# Tuning a helical minibinder against a Fusobacterium GTP-binding protein

Target, a GTP-binding protein from Fusobacterium animalis (possibly one domain of it): MRVKEGIELLDTPGILWPKFESETVGINLAITGAIRDEILPIEDVACSLLRKILQQGRWESLKERYKLLEEDRDDNVLENILSKIALRMAMLNKGGELNVLQAAYTLLRDYRIAKLGKFGLDEI

Starting binder: SNYMEEKLKSIRRKTKIIIARIKIIIELIEAIKQSGDEEKNRENKELIIKHINVIIFLIEKIKQQ

Backbone model:
């Protein structure tokens, strides 16, 4: 039985039961909705999804879906993209400020229901 | 002096937001003029209304200052 720290393998050759020590695996489960949104830092999960979308060359899908402009792209501060989604889609909280949380939930939902296209998180 | 400066800062901020919303509305109007896609045009018209409502809200807040 192979054991990575904190992982206990069943006696089946070639199968590894993961302890989620990889943030990537945990984030991918969060993005797909396998972990309930209520216990997650949803804005951070949405930013992780944005990074993967940009890394896969899918910026144009975001532009079309959320009415973004090329200047809204910010590969360094992904939270700025969420703010632009809230701006362009008129998402406001009760105080009249941009509702970045709504933008984050909307982005995740749109990915899960394939509104941004169908693509995997680990491809590319 | 301080009170008037804070009031002017608040008005300037709301004015910048109004201008940004007007620019977005113009972009949406141009998209409607260039597209025959009835579904996209309906979505863009709904967004225009939402941005107009934000502008109205901000104008009312400026008037109350």
């Amino acid at each position: 039985m192979r054991v990575k720290e904190g992982i206990e393998l069943l006696d089946t050759p070639g199968i590894l039961w993961p302890k989620f020590e990889s943030e990537t695996v945990g984030i991918n489960l969060a993005i797909t909705g396998a972990i309930r949104d209520e216990i997650l830092p949803i804005e951070d999960v949405a930013c992780s999804l944005l990074r993967k979308i940009l890394q896969q060359g899918r910026w144009e899908s975001l532009k079309e879906r959320y009415k973004l402009l090329e200047e809204d792209r910010d590969d360094n501060v992904l939270e700025n993209i969420l703010s632009k989604i809230a701006l362009r889609m008129a998402m406001l909280n009760k105080g009249g400020e941009l509702n970045v949380l709504q933008a984050a939930y909307t982005l995740l939902r749109d990915y899960r229901i394939a509104k941004l296209g169908k693509f995997g998180l680990d491809e590319i | 002096s301080n009170y008037m400066e804070e009031k002017l800062k608040s008005i300037r901020r709301k004015t910048k937001i109004i201008i940004a919303r007007i620019k977005i509305i113009i972009e949406l109007i141009e998209a409607i003029k260039q597209s025959g896609d009835e579904e996209k045009n309906r979505e863009n018209k709904e967004l225009i209304i939402k941005h107009i409502n934000v502008i109205i809200f901000l104008i009312e807040k400026i008037k109350q200052q």

The target site comprises helical Leu87, Arg88 and Met89, the following loop out to Leu98, and loop residues Lys67 and Leu69. Mutations are always in the 65-residue binder, and residues numbered 67 or above belong to the target. All structures and outcomes here come from computational predictions of the interface, not from measurements.

Each mutant is built on and compared with the incumbent, the best design so far. The first incumbent is the starting binder, which cannot be placed reliably on the target.

## N44T/V54A

Problem: What follows from shortening two side chains on binder helix 2?

Solution: The mutant ranks far higher and becomes the incumbent. A defined pose appears, with Ala54 against target Leu92 and Thr44 grazing Lys67. A smaller residue at 54 may let the helix settle, but the two mutations cannot be credited separately.

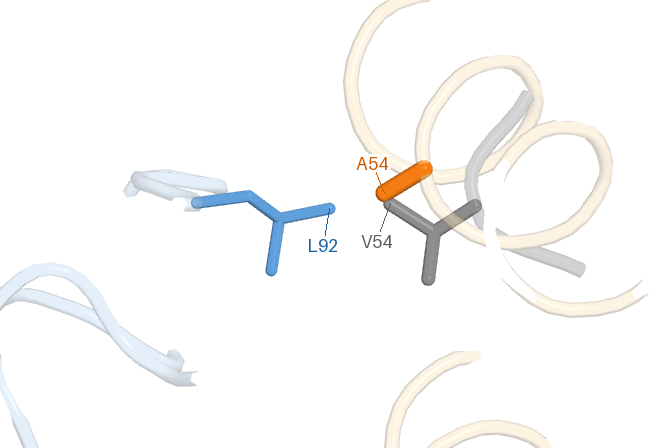
V54A beside target Leu92, with the old side chain gray, the new one orange and target residues blue. Dashes in these pictures mark polar contacts in a single prediction; some don't hold up in repeat predictions, and the text doesn't count them.

## I17V/A54L

Problem: How does trimming position 17 while enlarging 54 turn out?

Solution: It ranks far lower, and the pose becomes uncertain. Ile17 only brushes target Glu97 in the incumbent, whereas Ala54 rests on Leu92. Leucine may fit awkwardly there, although I17V could also contribute.

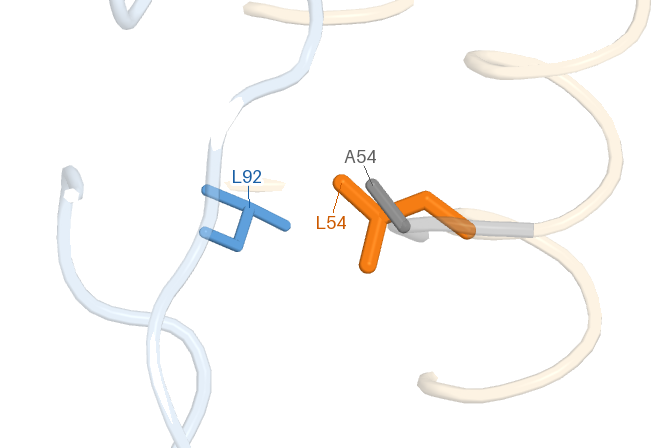
A54L beside target Leu92.

## I26P/A54V

Problem: What happens with proline in helix 1 and valine back at 54?

Solution: The design ranks far lower, with no dependable placement. Ile26 has no consistent target contact, but proline lacks a backbone NH and could disrupt its helix. Valine's own effect against target Leu92 cannot be separated from this.

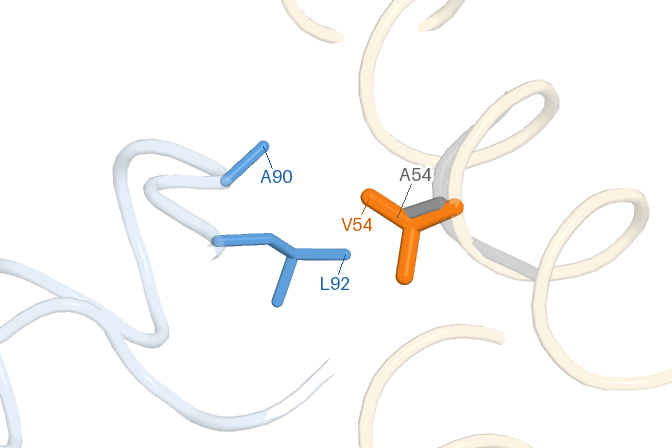
A54V with target Ala90 and Leu92.

## I24F/A54W

Problem: How do aromatic rings at 24 and 54 fare?

Solution: This pair ranks lower. Trp54 reaches beyond target Leu92 to Leu87, Ala90 and Leu98, but Phe24 keeps Ile24's contact with Arg88 while losing Leu87. Also gone are Arg21's hydrogen bond to the Leu87 backbone, Glu27's salt bridge to Arg88 and His51's packing against Arg88. The added bulk seems to displace useful contacts.

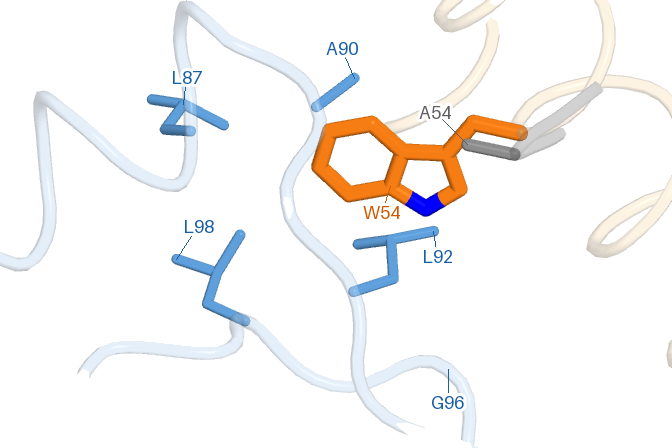
A54W among target Leu87, Ala90, Leu92, Gly96 and Leu98.

## R13W/K50Q

Problem: What is the effect of neutralizing two positive side chains?

Solution: The mutant ranks lower. Arg13 lies against target Glu97 and forms a salt bridge, while Trp13 merely skims it. Position 50 stays peripheral: lysine brushes Ala90, and glutamine brushes Met89 and Ala90. The lost charge pair is the likelier cause.

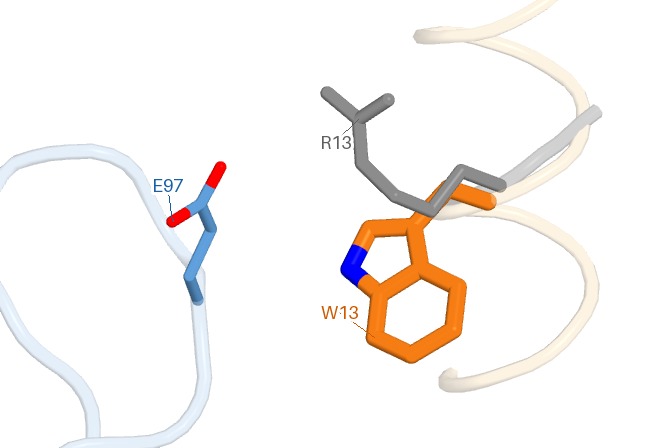
R13W beside target Glu97.

## H51D/A54L

Problem: Where does aspartate at 51 with leucine at 54 rank?

Solution: Far lower, and without a reliable pose. His51 hydrogen-bonds to the backbone of target Arg88 and lies against Arg88 and Ala90. Aspartate is shorter and cannot donate a side-chain hydrogen bond, which may matter, but Leu54 is again a suspect too.

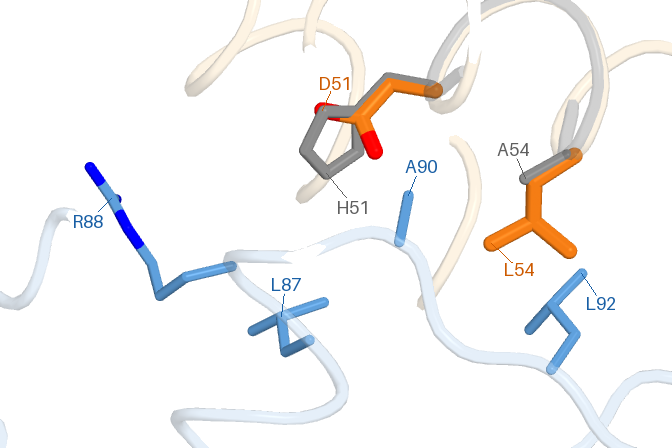
H51D/A54L overlaid on the incumbent's pose, with target Leu87, Arg88, Ala90 and Leu92.

## E27V/L58I

Problem: How do two beta-branched replacements compare with the incumbent?

Solution: They rank lower. Val27 gives up Glu27's salt bridge to target Arg88 and finds no lasting contact. Ile58 only grazes Gly96, where leucine sits snugly. Either loss could explain the drop.

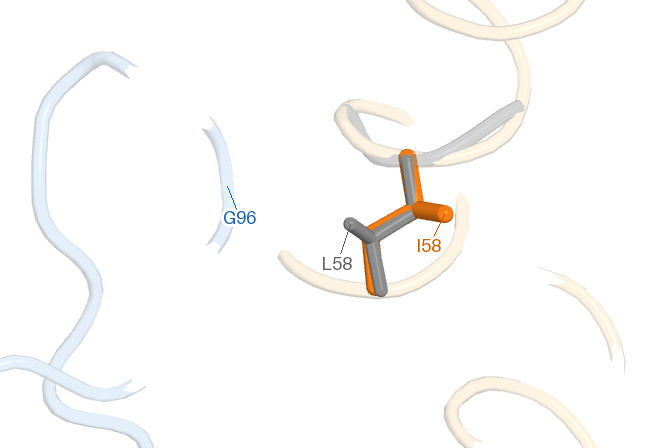
L58I beside target Gly96.

## E27M/K50F

Problem: What if nonpolar side chains replace the charges at 27 and 50?

Solution: The mutant ranks far lower and has no clear placement. Methionine cannot reproduce Glu27's charge pairing with target Arg88. Val27 also lacks it yet retains a pose, so phenylalanine, replacing a lysine that just reaches Ala90, may add to the damage.

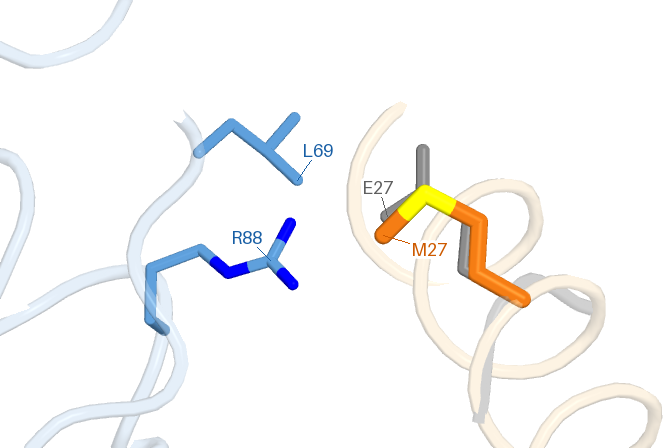
E27M overlaid on the incumbent's pose, with target Leu69 and Arg88.

## I24K/L47K

Problem: What does a lysine on each helix do?

Solution: This design ranks far lower, its pose unresolved. Ile24 normally nestles against target Leu87 and Arg88, and Leu47 against Lys67 and Met89. The lysines replace hydrophobic packing and bring positive charge near positive target residues, both plausible penalties.

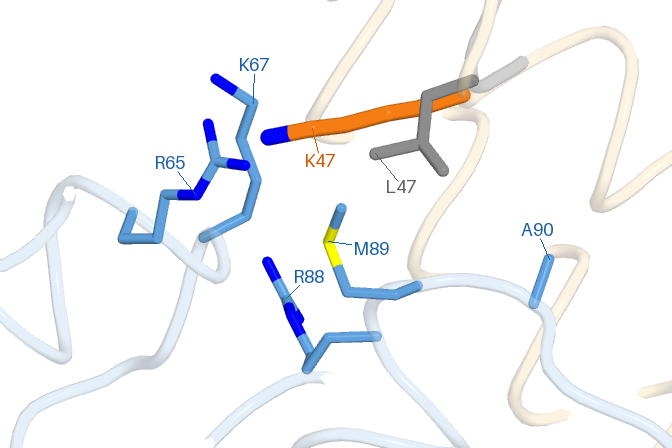
L47K overlaid on the incumbent's pose, with target Arg65, Lys67, Arg88, Met89 and Ala90.

## T44V/L47Q

Problem: How does making 44 nonpolar and 47 polar work out?

Solution: It ranks far lower, again with uncertain placement. Thr44 has only a glancing contact with target Lys67, so suspicion falls more on Gln47. Its amide probably suits Met89 and the hydrocarbon stem of Lys67 less well than leucine does.

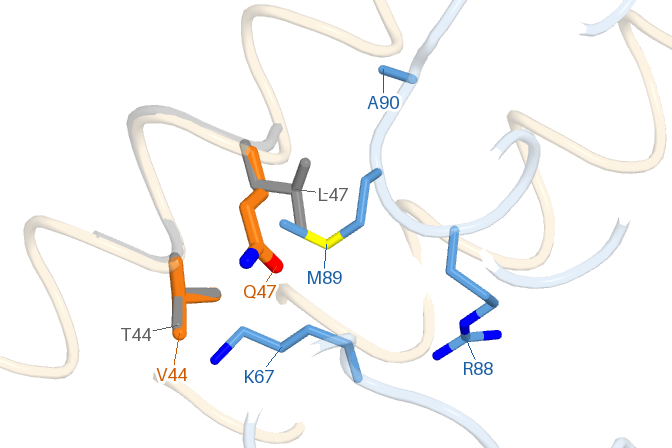
T44V/L47Q overlaid on the incumbent's pose, with target Lys67, Arg88, Met89 and Ala90.

## R13N/L47F

Problem: What comes of asparagine at 13 and phenylalanine at 47?

Solution: The pair ranks far lower and yields no trustworthy pose. Asn13 cannot form Arg13's salt bridge to target Glu97. Since Trp13 loses that bridge without losing the pose, Phe47 may also be responsible, perhaps fitting Lys67 and Met89 poorly despite being hydrophobic.

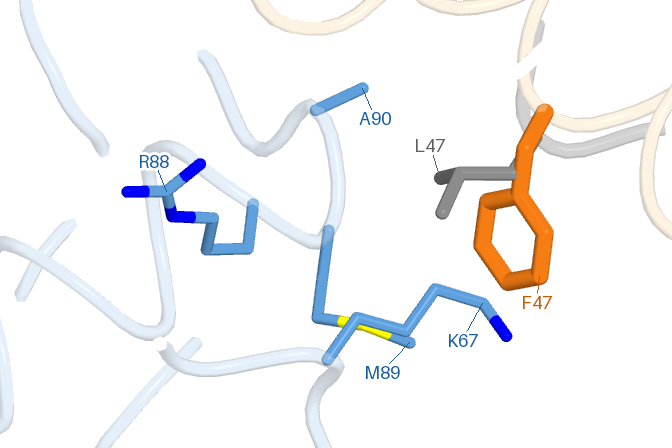
L47F with target Lys67, Arg88, Met89 and Ala90.

## L47D/K50F

Problem: How does an acid at 47 combine with a ring at 50?

Solution: The combination ranks far lower, with no settled pose. Aspartate could in principle pair with target Lys67, but it removes leucine's nonpolar surface from Lys67 and Met89. Phe50, near Ala90, again confounds the reading.

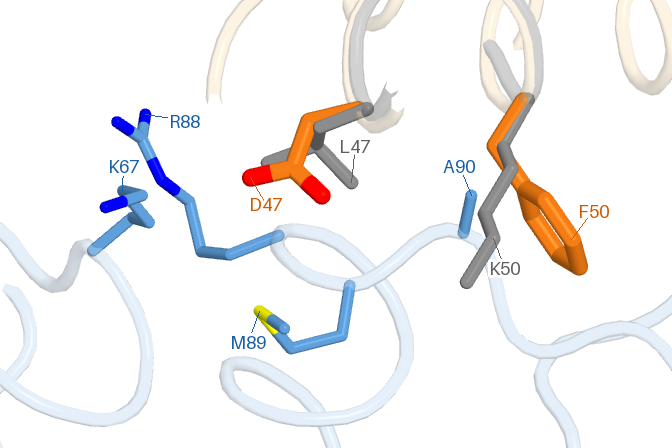
L47D/K50F overlaid on the incumbent's pose, with target Lys67, Arg88, Met89 and Ala90.

## R21S/A54V

Problem: What results from shrinking 21 while returning 54 to valine?

Solution: The mutant ranks far higher and is the new incumbent. Ser21 makes no consistent contact, giving up Arg21's hydrogen bond to the target Leu87 backbone and its packing against Leu87 and Leu92. Val54 now covers Ala90 as well as Leu92. Ile17 gains Leu92 and Leu98, and Leu28 gains Lys67, while His51 loses its packing against Arg88 and Phe57 leaves Gly96.

Removing the long arginine may make room for valine and closer hydrophobic packing. That would fit the earlier Val54 designs, which retain Arg21 and lack a reliable pose, though neither mutation is tested alone.

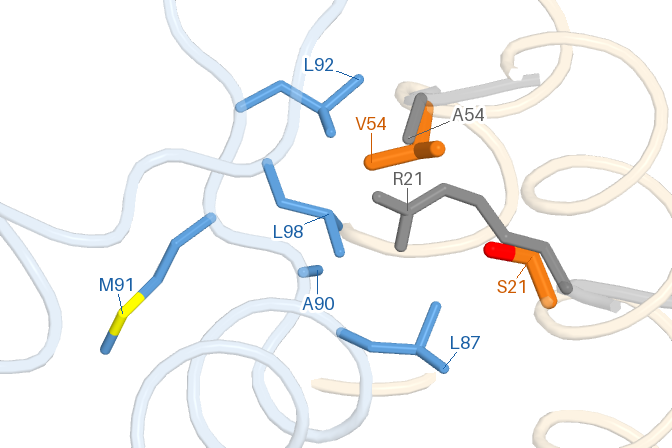
R21S/A54V with target Leu87, Ala90, Met91, Leu92 and Leu98.

## L28M/L58H

Problem: How do methionine and histidine compare with these two leucines?

Solution: They rank lower. Met28 only skims target Lys67 and Arg88, where Leu28 rests against Lys67. His58 keeps contact with Gly96 and hydrogen-bonds to its backbone, but loses Leu92. Phe57 gains Gly95 and Gly96, yet Ile17 leaves Leu92 and Leu98, and Lys14 loses its salt bridge to Glu97. The gains apparently do not repay these losses.

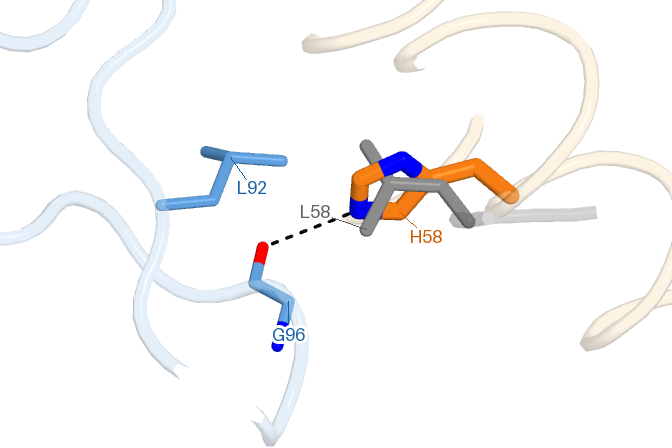
L58H with target Leu92 and Gly96.

## T44Q/K61I

Problem: What changes with glutamine at 44 and isoleucine at 61?

Solution: The mutant ranks about level, and the incumbent stays. Gln44 grazes target Lys67, as threonine does. Lys61's hydrogen bond to the Lys94 backbone and packing against Gly95 give way to light contacts from Ile61 along Lys94 to Gly96, while Lys14 gains Gly96. Both positions appear tolerant, unless their effects cancel.

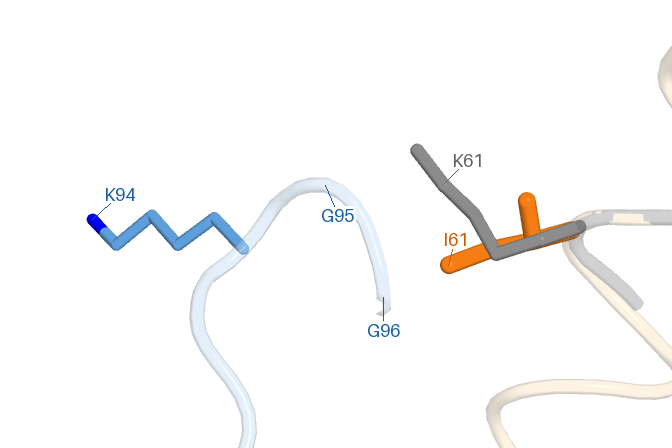
K61I with target Lys94, Gly95 and Gly96.

## A20E/V54P

Problem: What is the effect of glutamate at 20 and proline at 54?

Solution: The design ranks far lower. Glu20 still meets target Leu87, but puts a charge where alanine offers a nonpolar surface. Pro54 keeps Leu92 and loses Ala90. Leu28 and Leu47 also leave Lys67, and Phe57 leaves Leu92, suggesting a wider shift, perhaps from proline distorting helix 2.

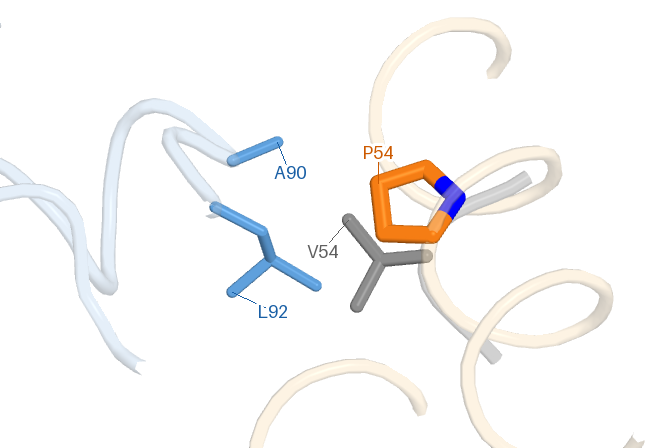
V54P with target Ala90 and Leu92.

## The resulting design

The best design carries R21S and N44T, with position 54 back at its original valine. It ranks far higher than the start and has a confidently predicted interface.

Final binder: SNYMEEKLKSIRRKTKIIIASIKIIIELIEAIKQSGDEEKNRETKELIIKHINVIIFLIEKIKQQ

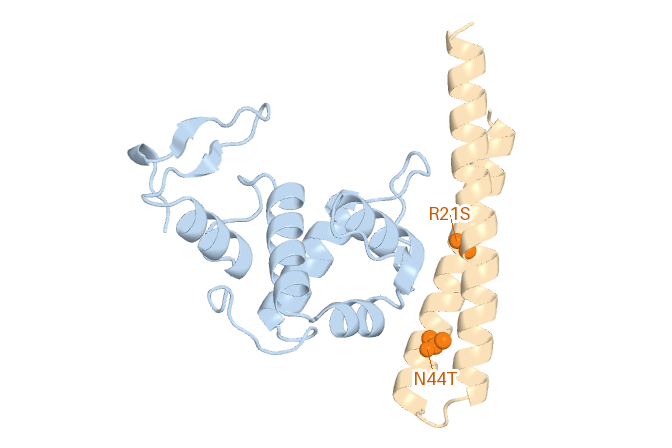
The whole final complex, with the target pale blue, the binder pale orange and side chains that differ from the start as orange spheres.

## What this target wants

The predictions favor a hydrophobic center around target Leu87, Ala90, Leu92 and Leu98, supplied by binder Ile17, Ala20, Ile24, Val54, Phe57 and Leu58. Valine at 54 does best alongside a small residue at 21. Binder Leu28 and Leu47 extend the packing to Lys67, with Leu47 also covering Met89. Every mutant replacing Leu47 loses its pose, though each carries a second mutation.

Around this center, the predictions favor complementary polar groups: positive Arg13 and Lys14 for target Glu97, negative Glu27 for Arg88, and His51 hydrogen-bonding to the Arg88 backbone. Binder positions 44 and 61 look more permissive.

With the caution that all mutations come in pairs, the predictions argue against proline within the helices, charges at 20, 24 or 47, aromatic bulk at 24, 47, 50 or 54, leucine at 54, and giving up salt bridges or nonpolar packing to gain a contact elsewhere.